# Fitting two helices to the strands of ribosomal protein bL21

A surface that mixes greasy side chains with charged ones poses an awkward chemical problem: a binder must cover the hydrocarbon without stranding polar groups away from water. Our target, the bacterial large ribosomal subunit protein bL21, offers such a surface, with isoleucine, leucine and tyrosine set among lysines and an arginine on its strands and loops.

The target sequence: MYAIVRTGGKQYKVQKGDVIRVEKMDGKEGDKVTLDDVLLFSDGKTSKIGEKASAKITAEVIEQGRDKKVVIFKKRRRQNSRRKGGHRQHKTVLRITDVKAA

The starting design, an 81-residue minibinder that meets it with two helices: GPPTSEELAQMIIEEAEKLIIFLDDMLNRIEDPDRKARVKRMIKDFIDRANYYFENPEIVTEAALAEIKRMRADIVALARQ

Co-folded model of the target and the binder:
């Protein structure tokens, strides 16, 4: 069983046990969430897309977005800041706990 | 041997996945509102046709798969104009 879900304007193909990084959403580490914008659902025998796709997707928040410090050992110092963790500071990491027909 | 209708239906699912994964990024890049509306209409037709084959996998032929592939290619081509 798998689904394609939309969250934060992006699409993700998900199965139970998957870990995905989505646009930041409310919640704390350990919170359970439901992903309800389902674009495609397949149970291995049949599939449905669009409005006919009906599935229940549950997930657990396992990390909330933060700036990630990058420790880099360099032979010489750079003047530019190394703030390239920006995408992670606006992300939520989810573990998919269940994917089933609704 | 030639693919079964069940195997062909699975290939149609894969074509639908390719389109659905792209969907919002593709639509958001279209600046012309008339072209965006045309692409949305073609996507709706694709979805209806694909769901018809999902509901009736026993009728799926190589021609049905070719139709689905052409529909997706036409959508992508119009979106990129």
């Amino acid at each position: 069983m798998y689904a394609i879900v939309r969250t934060g304007g992006k699409q993700y193909k998900v199965q139970k046990g998957d870990v995905i990084r989505v646009e930041k959403m409310d919640g704390k580490e350990g919170d359970k969430v439901t992903l309800d914008d389902v674009l495609l659902f397949s149970d291995g025998k049949t599939s449905k897309i669009g409005e006919k796709a009906s599935a229940k997707i549950t997930a657990e928040v396992i990390e909330q977005g933060r700036d990630k410090k990058v420790v880099i050992f360099k032979k010489r110092r750079r003047q530019n800041s190394r703030r390239k963790g920006g995408h992670r500071q606006h992300k939520t990491v989810l573990r998919i706990t269940d994917v089933k027909a609704a | 041997g030639p693919p079964t209708s069940e195997e062909l239906a699975q290939m149609i699912i894969e074509e639908a996945e390719k389109l659905i994964i792209f969907l919002d990024d593709m639509l958001n890049r279209i600046e012309d509102p008339d072209r965006k509306a045309r692409v949305k209409r073609m996507i709706k037709d694709f979805i209806d046709r694909a769901n018809y084959y999902f509901e009736n996998p026993e009728i799926v032929t190589e021609a049905a798969l070719a139709e689905i592939k052409r529909m997706r290619a036409d959508i992508v081509a119009l979106a990129r104009q």

Every structure and outcome here is computed, and none has been tested at the bench. Each mutant is built on the best design so far, called the template, and compared with it.

## Helix 1 and its flank

We begin with p.Ile20Tyr, in helix 1, where the binder's isoleucine rests against target Ile4 and Leu39. Introduced into the binder, this change gives a lower predicted affinity, so the template stands. The mutant cannot be placed reliably on the target, though one plausible reading is that a rigid ring with a polar tip suits this aliphatic patch poorly.

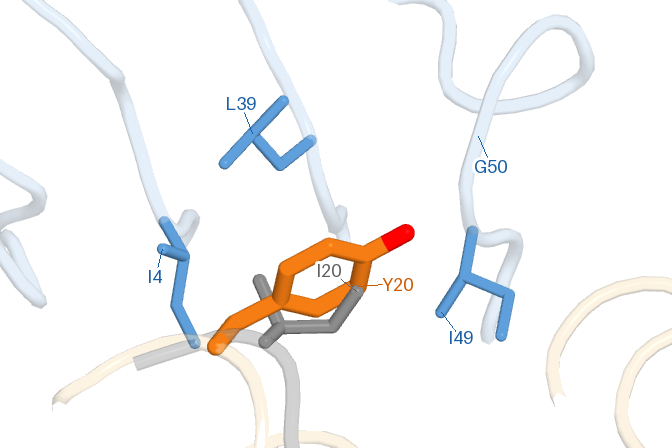
The p.Ile20Tyr site, with the old side chain in gray, the new one in orange, and target Ile4, Leu39, Ile49 and Gly50 in blue. Dashes in these pictures mark polar contacts in a single prediction; the text counts only contacts that most of the models share.

Binder Phe22 only grazes target Gln11. When it comes to p.Phe22Leu, predicted binding stays about where it was, and the change is not kept. Leucine finds no lasting contact with the target. A few contacts shift elsewhere, but this position seems to contribute little.

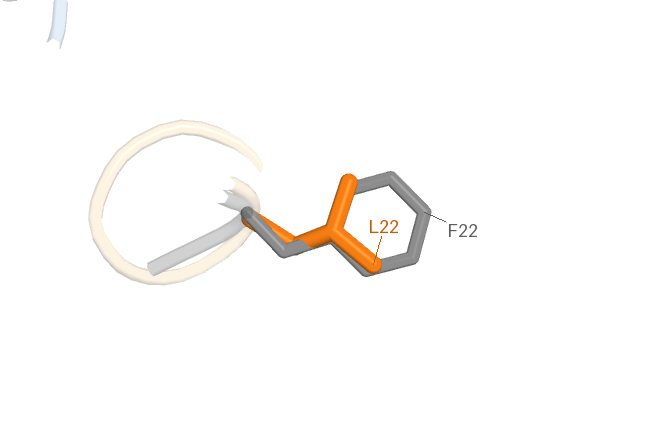
The p.Phe22Leu site, with no target residue near enough to draw.

Next, p.Glu17Ile replaces a glutamate that hydrogen-bonds to target Tyr2, lies against Tyr2 and Ile4, and forms a salt bridge with Lys13. Modeling suggests that the binder loses affinity, so glutamate stays. No dependable bound arrangement emerges, perhaps because isoleucine can supply neither the hydrogen bond nor the charge.

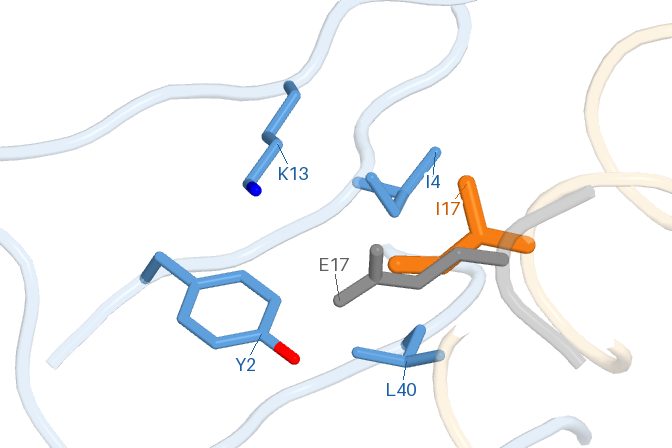
The p.Glu17Ile change beside target Tyr2, Ile4, Lys13 and Leu40.

## The target's lysines and the surface around its Ile4

On helix 2, binder Glu55 pairs with target Lys48 and Lys52. When p.Glu55Trp is applied, binding is expected to weaken sharply, and the change is dropped. The complex is too uncertain to read contacts from, but a bulky neutral ring is probably a poor substitute for an acid beside these lysines.

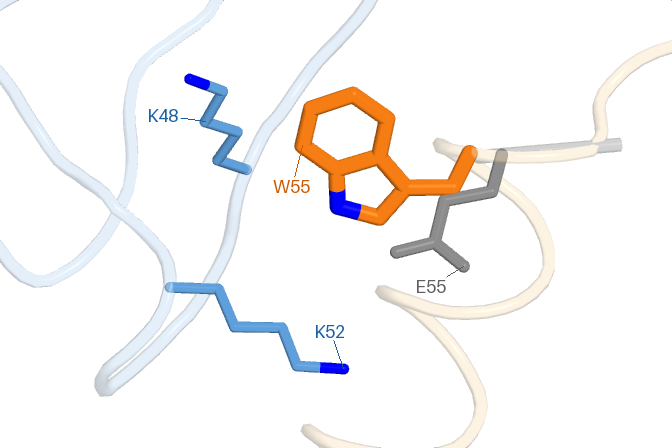
The p.Glu55Trp change beside target Lys48 and Lys52.

Back on helix 1, p.Ile21Leu reshapes a side chain that touches target Ile4. The predicted affinity is improved, and this mutant becomes the template. Leu21 keeps that contact and also reaches target Gln11. Moving the branch one carbon outward may improve the fit, and leucine is generally more comfortable in a helix.

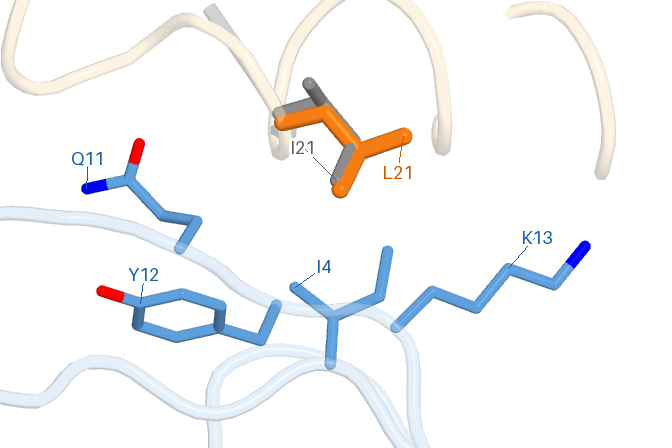
The p.Ile21Leu site with target Ile4, Gln11, Tyr12 and Lys13.

With p.Glu17Lys, the charge is reversed on the binder residue that engages target Tyr2, Ile4 and Lys13. Predicted binding gets far worse, leaving the template as it is. The mutant's placement is unresolved, but repulsion from target Lys13, formerly a salt-bridge partner, is a likely cause.

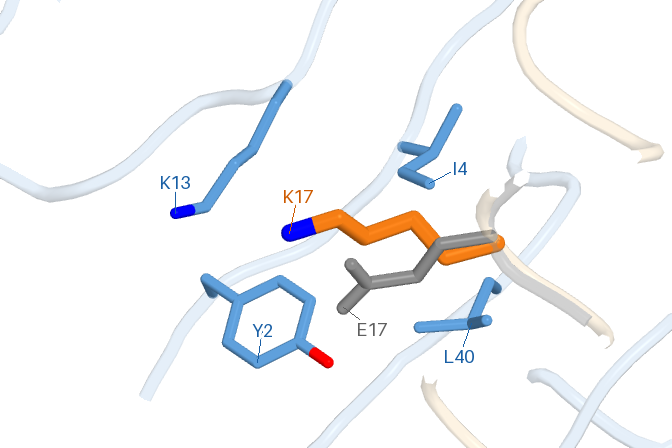
The p.Glu17Lys site with target Tyr2, Ile4, Lys13 and Leu40.

The change p.Ile20His puts an imidazole where isoleucine meets target Ile4 and Leu39. Modeling suggests a large loss of affinity, and histidine is set aside. There is no trustworthy structure to inspect. As with tyrosine, a polar ring may be badly matched to these greasy neighbors.

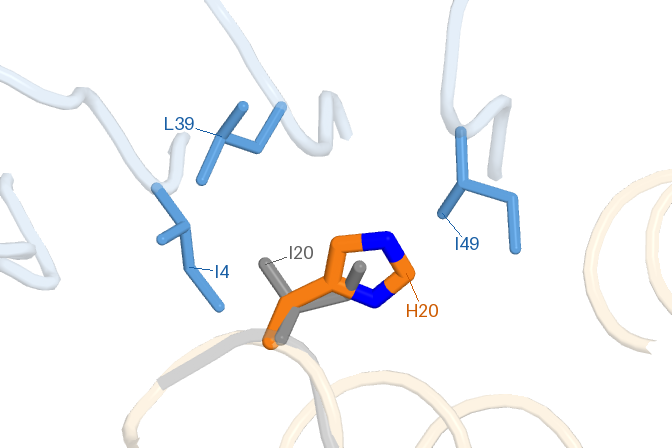
The p.Ile20His change near target Ile4, Leu39 and Ile49.

In p.Glu17Arg, a long basic side chain replaces the acid that links target Tyr2 and Lys13. Once it is applied, binding is predicted to weaken greatly, so Glu17 remains. No clear docking geometry emerges. Arginine donates hydrogen bonds readily, but like lysine it presumably brings an unwelcome positive charge toward target Lys13.

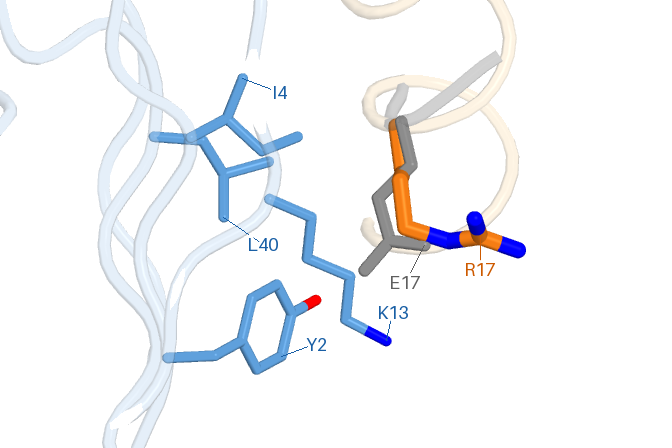
The p.Glu17Arg change near target Tyr2, Ile4, Lys13 and Leu40.

## Polar contacts along the strands

Binder Asn51, on helix 2, hydrogen-bonds to the backbone of target Ile49 and leans on Lys52. Introducing p.Asn51Tyr gives a severely compromised predicted affinity, and the change is discarded. Tyrosine touches target Ile49 but loses the hydrogen bond. Binder Phe54 also parts from Ile49 and loses its backbone bond to target Thr46, while binder Glu55 loses its bridge to Lys52. The ring seems to unsettle this whole stretch.

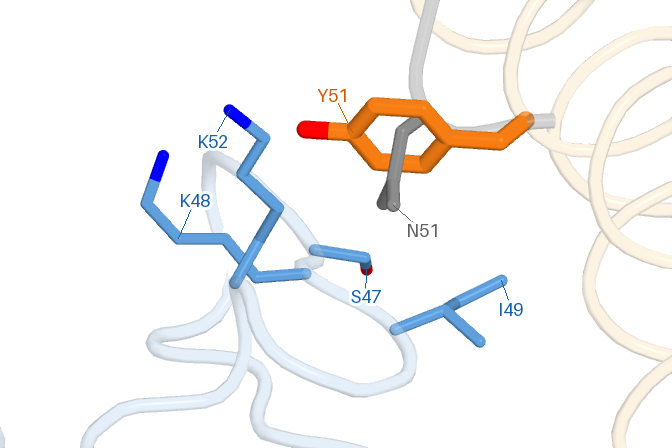
The p.Asn51Tyr site with target Ser47, Lys48, Ile49 and Lys52.

On helix 1, binder Asp24 forms a salt bridge with target Arg6 and a hydrogen bond with Gln11. With p.Asp24Ala, modeled binding gets worse, so aspartate stays. Only a hydrogen bond from alanine's backbone to target Gln11 is seen, suggesting that this spot benefits from a side chain able to make polar contacts.

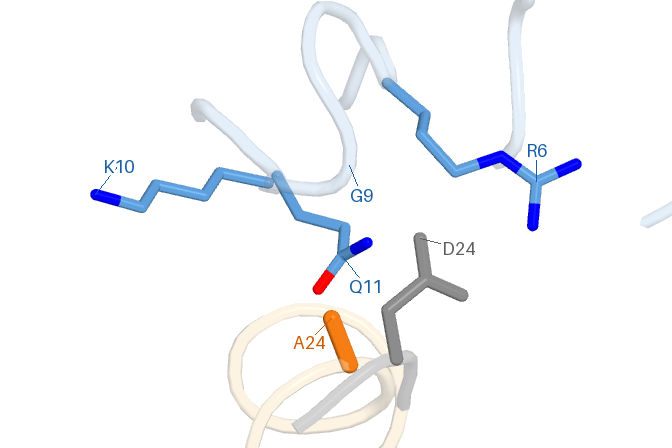
The p.Asp24Ala site with target Arg6, Gly9, Lys10 and Gln11.

The change p.Phe54Tyr adds a hydroxyl to a helix 2 residue whose ring covers target Ser47 and Ile49 and whose backbone bonds to Thr46. Modeling suggests that the binder loses affinity, and phenylalanine is retained. Tyrosine hydrogen-bonds to the backbone of target Lys45 and touches Lys45, Thr46 and Ser47, but leaves Ile49. The new polar bond apparently fails to repay the lost hydrophobic contact.

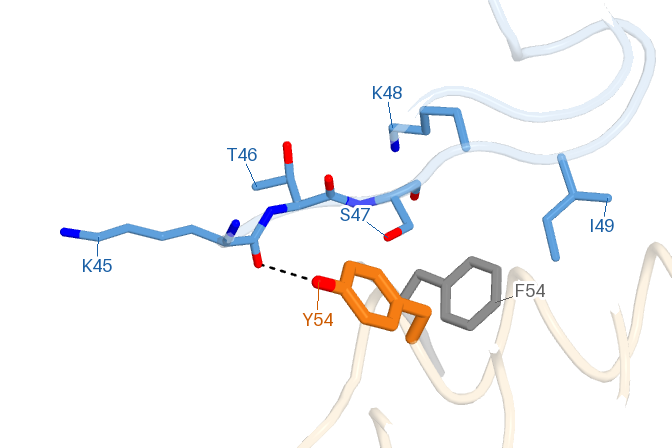
The p.Phe54Tyr change along target residues Lys45 through Ile49.

With p.Glu17Trp, an indole replaces the binder's partner for target Tyr2, Ile4 and Lys13. The binder's hold is predicted to weaken, and the template is unchanged. Tryptophan lies against target Ile4 and Lys13 without the hydrogen bond or salt bridge, so bulk seems unable to stand in for those interactions.

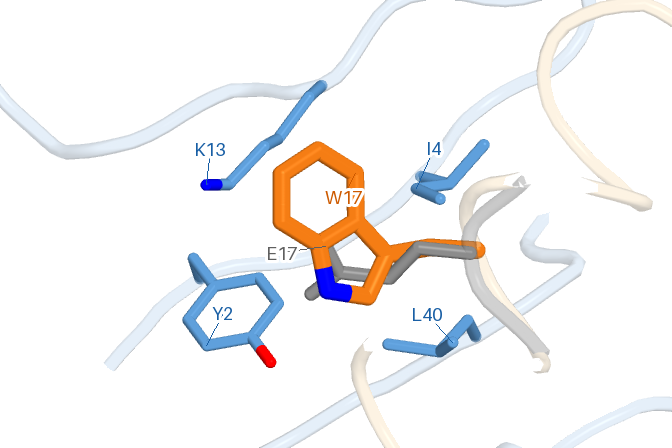
The p.Glu17Trp change beside target Tyr2, Ile4, Lys13 and Leu40.

In the current template, binder Glu55 bridges to target Lys52 alone. Introducing p.Glu55Asn gives a much lower computed affinity, and the change is not adopted. Asparagine hydrogen-bonds to target Lys48, but the salt bridge is gone. Taken with the tryptophan result at position 55, this suggests that negative charge matters here.

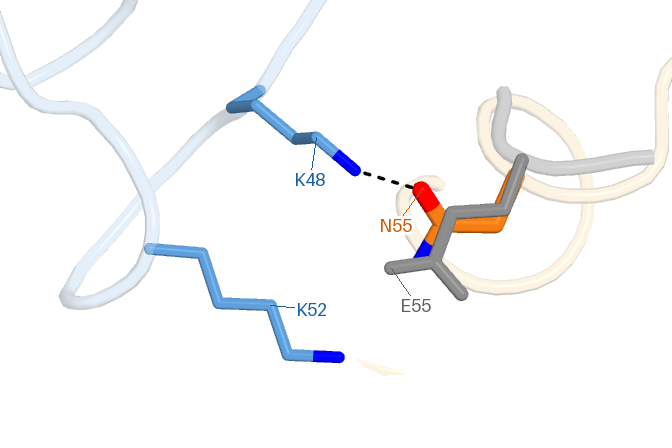
The p.Glu55Asn site with target Lys48 and Lys52.

## Around the target's Ser47, Ile49 and Tyr2

Binder Ile13, on helix 1, touches target Ser47, and p.Ile13Val trims it by one carbon. Predicted binding gets better, so Val13 joins Leu21 in the template. Valine still meets Ser47, and binder Ala16 gains contact with target Ile49, although binder Phe54 loses its backbone bond to target Thr46. The smaller side chain may let the helix settle closer.

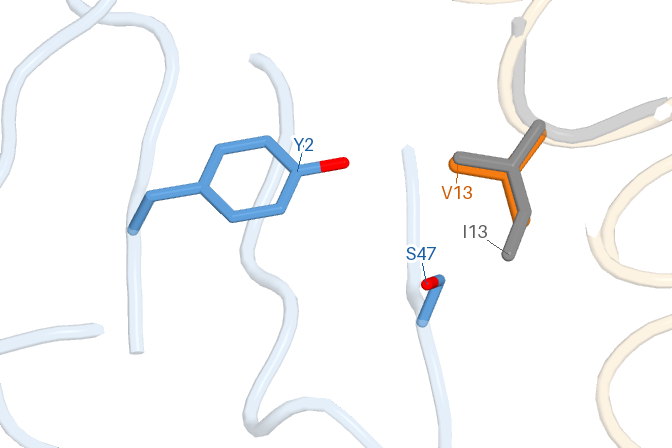
The p.Ile13Val change near target Tyr2 and Ser47.

The change p.Asn51Arg lengthens and charges the residue that holds the backbone of target Ile49 and touches Lys52. Modeling suggests a steep loss of affinity, so asparagine stays. Arginine preserves both contacts, yet binder Glu55 loses its bridge to target Lys52, and binder Ile47 leaves target Gly50. As with tyrosine here, a larger residue appears to disturb its neighbors.

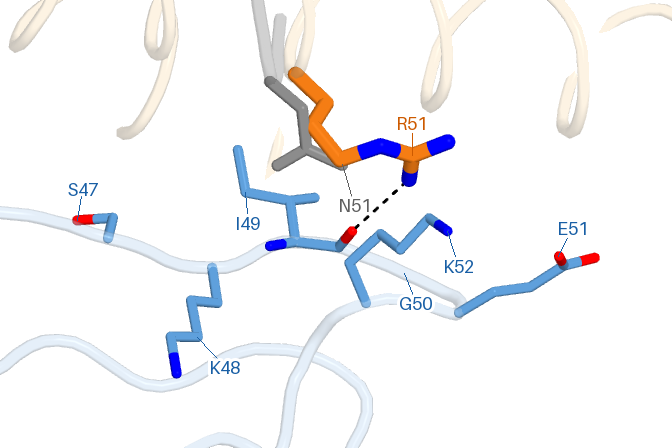
The p.Asn51Arg change along target residues Ser47 through Lys52.

Now p.Glu17Trp returns on the Val13 template, where glutamate still engages target Tyr2, Ile4 and Lys13. When it is applied, binding is expected to weaken drastically, and it is again left out. This time the indole touches only target Ile4. The missing polar interactions remain the likeliest explanation.

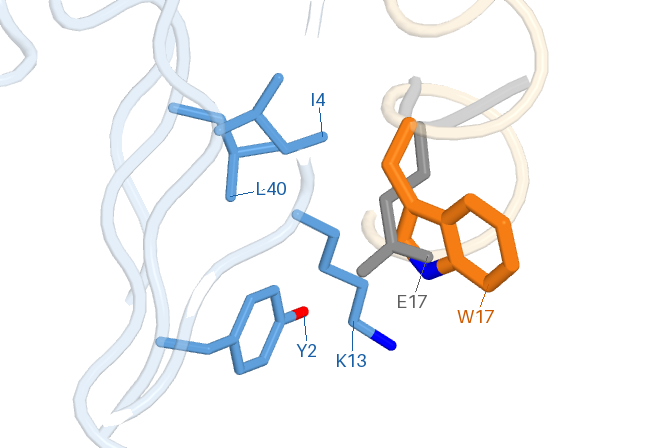
The p.Glu17Trp site with target Tyr2, Ile4, Lys13 and Leu40.

With p.Val13Tyr, a large ring replaces the small side chain resting on target Ser47. The predicted affinity is badly compromised, and valine remains. Tyrosine hydrogen-bonds to target Tyr2 and touches Tyr2, Leu40, Ser42 and Ser47. However, binder Glu17 no longer nestles against target Tyr2 and Ile4, and binder Ala16 loses target Ile49. The ring probably makes its own contacts by displacing more useful ones.

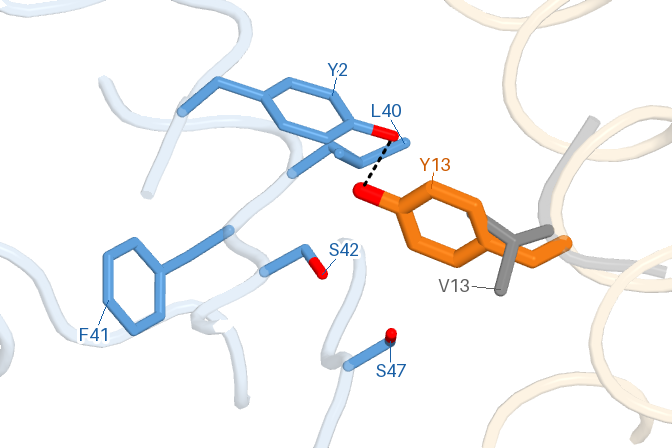
The p.Val13Tyr site with target Tyr2, Leu40, Phe41, Ser42 and Ser47.

## The target-facing side of helix 1

Binder Asp24 pairs with target Arg6 and hydrogen-bonds to Gln11. When it comes to p.Asp24Thr, predicted binding stays roughly where it was, and the template keeps aspartate. Threonine gives up the salt bridge but still bonds to target Gln11 and touches Gly9. Set beside the alanine result, this suggests that side-chain hydrogen bonding matters more here than charge.

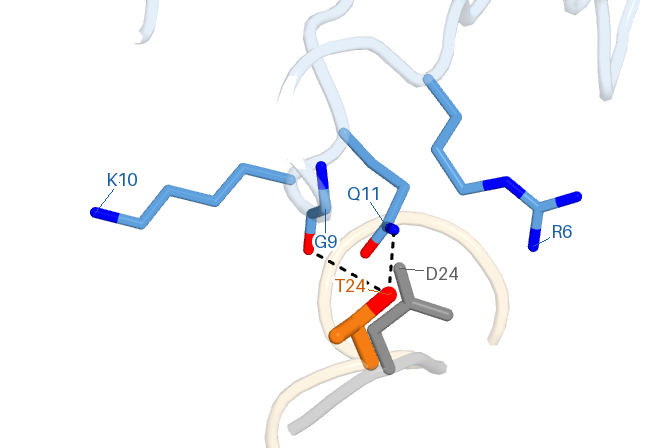
The p.Asp24Thr change beside target Arg6, Gly9, Lys10 and Gln11.

In this template, binder Ile20 sits among target Ile4, Leu39, Leu40 and Ile49. Modeling suggests that, upon p.Ile20Leu, the binder gains affinity, and the change is carried forward. Leucine releases Ile4 and keeps the others, while binder Leu21 reaches target Tyr12 and the backbone of binder Leu23 bonds to target Gln11. The same greasy chemistry in a different shape may seat the helix more comfortably.

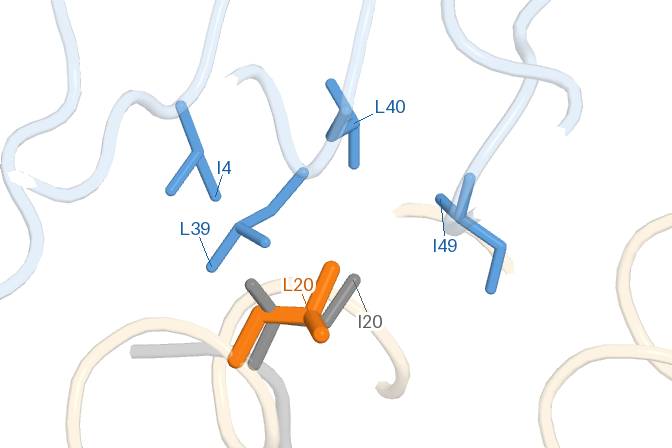
The p.Ile20Leu site with target Ile4, Leu39, Leu40 and Ile49.

## The interface as a whole

The best design of the series is p.Ile13Val + p.Ile20Leu + p.Ile21Leu. It is predicted to bind far better than the starting design, and its interface is modeled with confidence.

Its sequence: GPPTSEELAQMIVEEAEKLLLFLDDMLNRIEDPDRKARVKRMIKDFIDRANYYFENPEIVTEAALAEIKRMRADIVALARQ

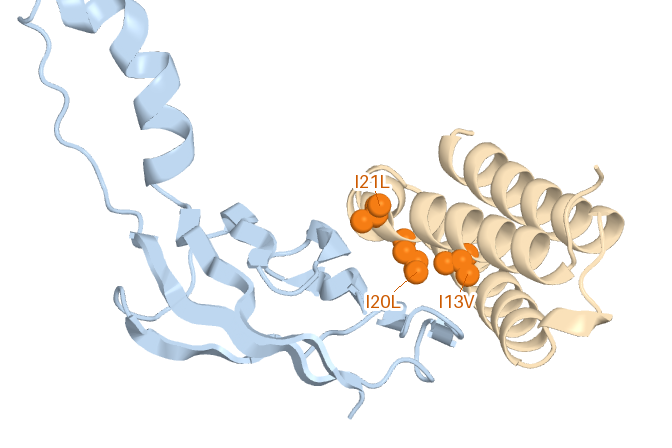
The final complex, with the target in pale blue, the binder in pale orange, and side chains that differ from the start as orange spheres.

On helix 1, the predictions favor modest aliphatic side chains: valine at position 13 against target Ser47, leucine at 20 against target Leu39, Leu40 and Ile49, and leucine at 21 against target Ile4, Gln11 and Tyr12. Among these they favor glutamate at 17, serving target Tyr2 and Lys13, and aspartate or threonine at 24 to hydrogen-bond with target Gln11.

On helix 2, they favor a compact asparagine at 51 for the backbone of target Ile49, phenylalanine at 54 to cover that same residue, and glutamate at 55 for target Lys52. Binder Ile47 also touches target Ile49 and Gly50, though no alternative is tested there.

The predictions argue against polar rings at binder positions 13 and 20, bulk at 51, an added hydroxyl at 54, and removing the acid at 17 or 55. This target appears to reward small adjustments of hydrophobic shape that leave those acids paired with their lysines.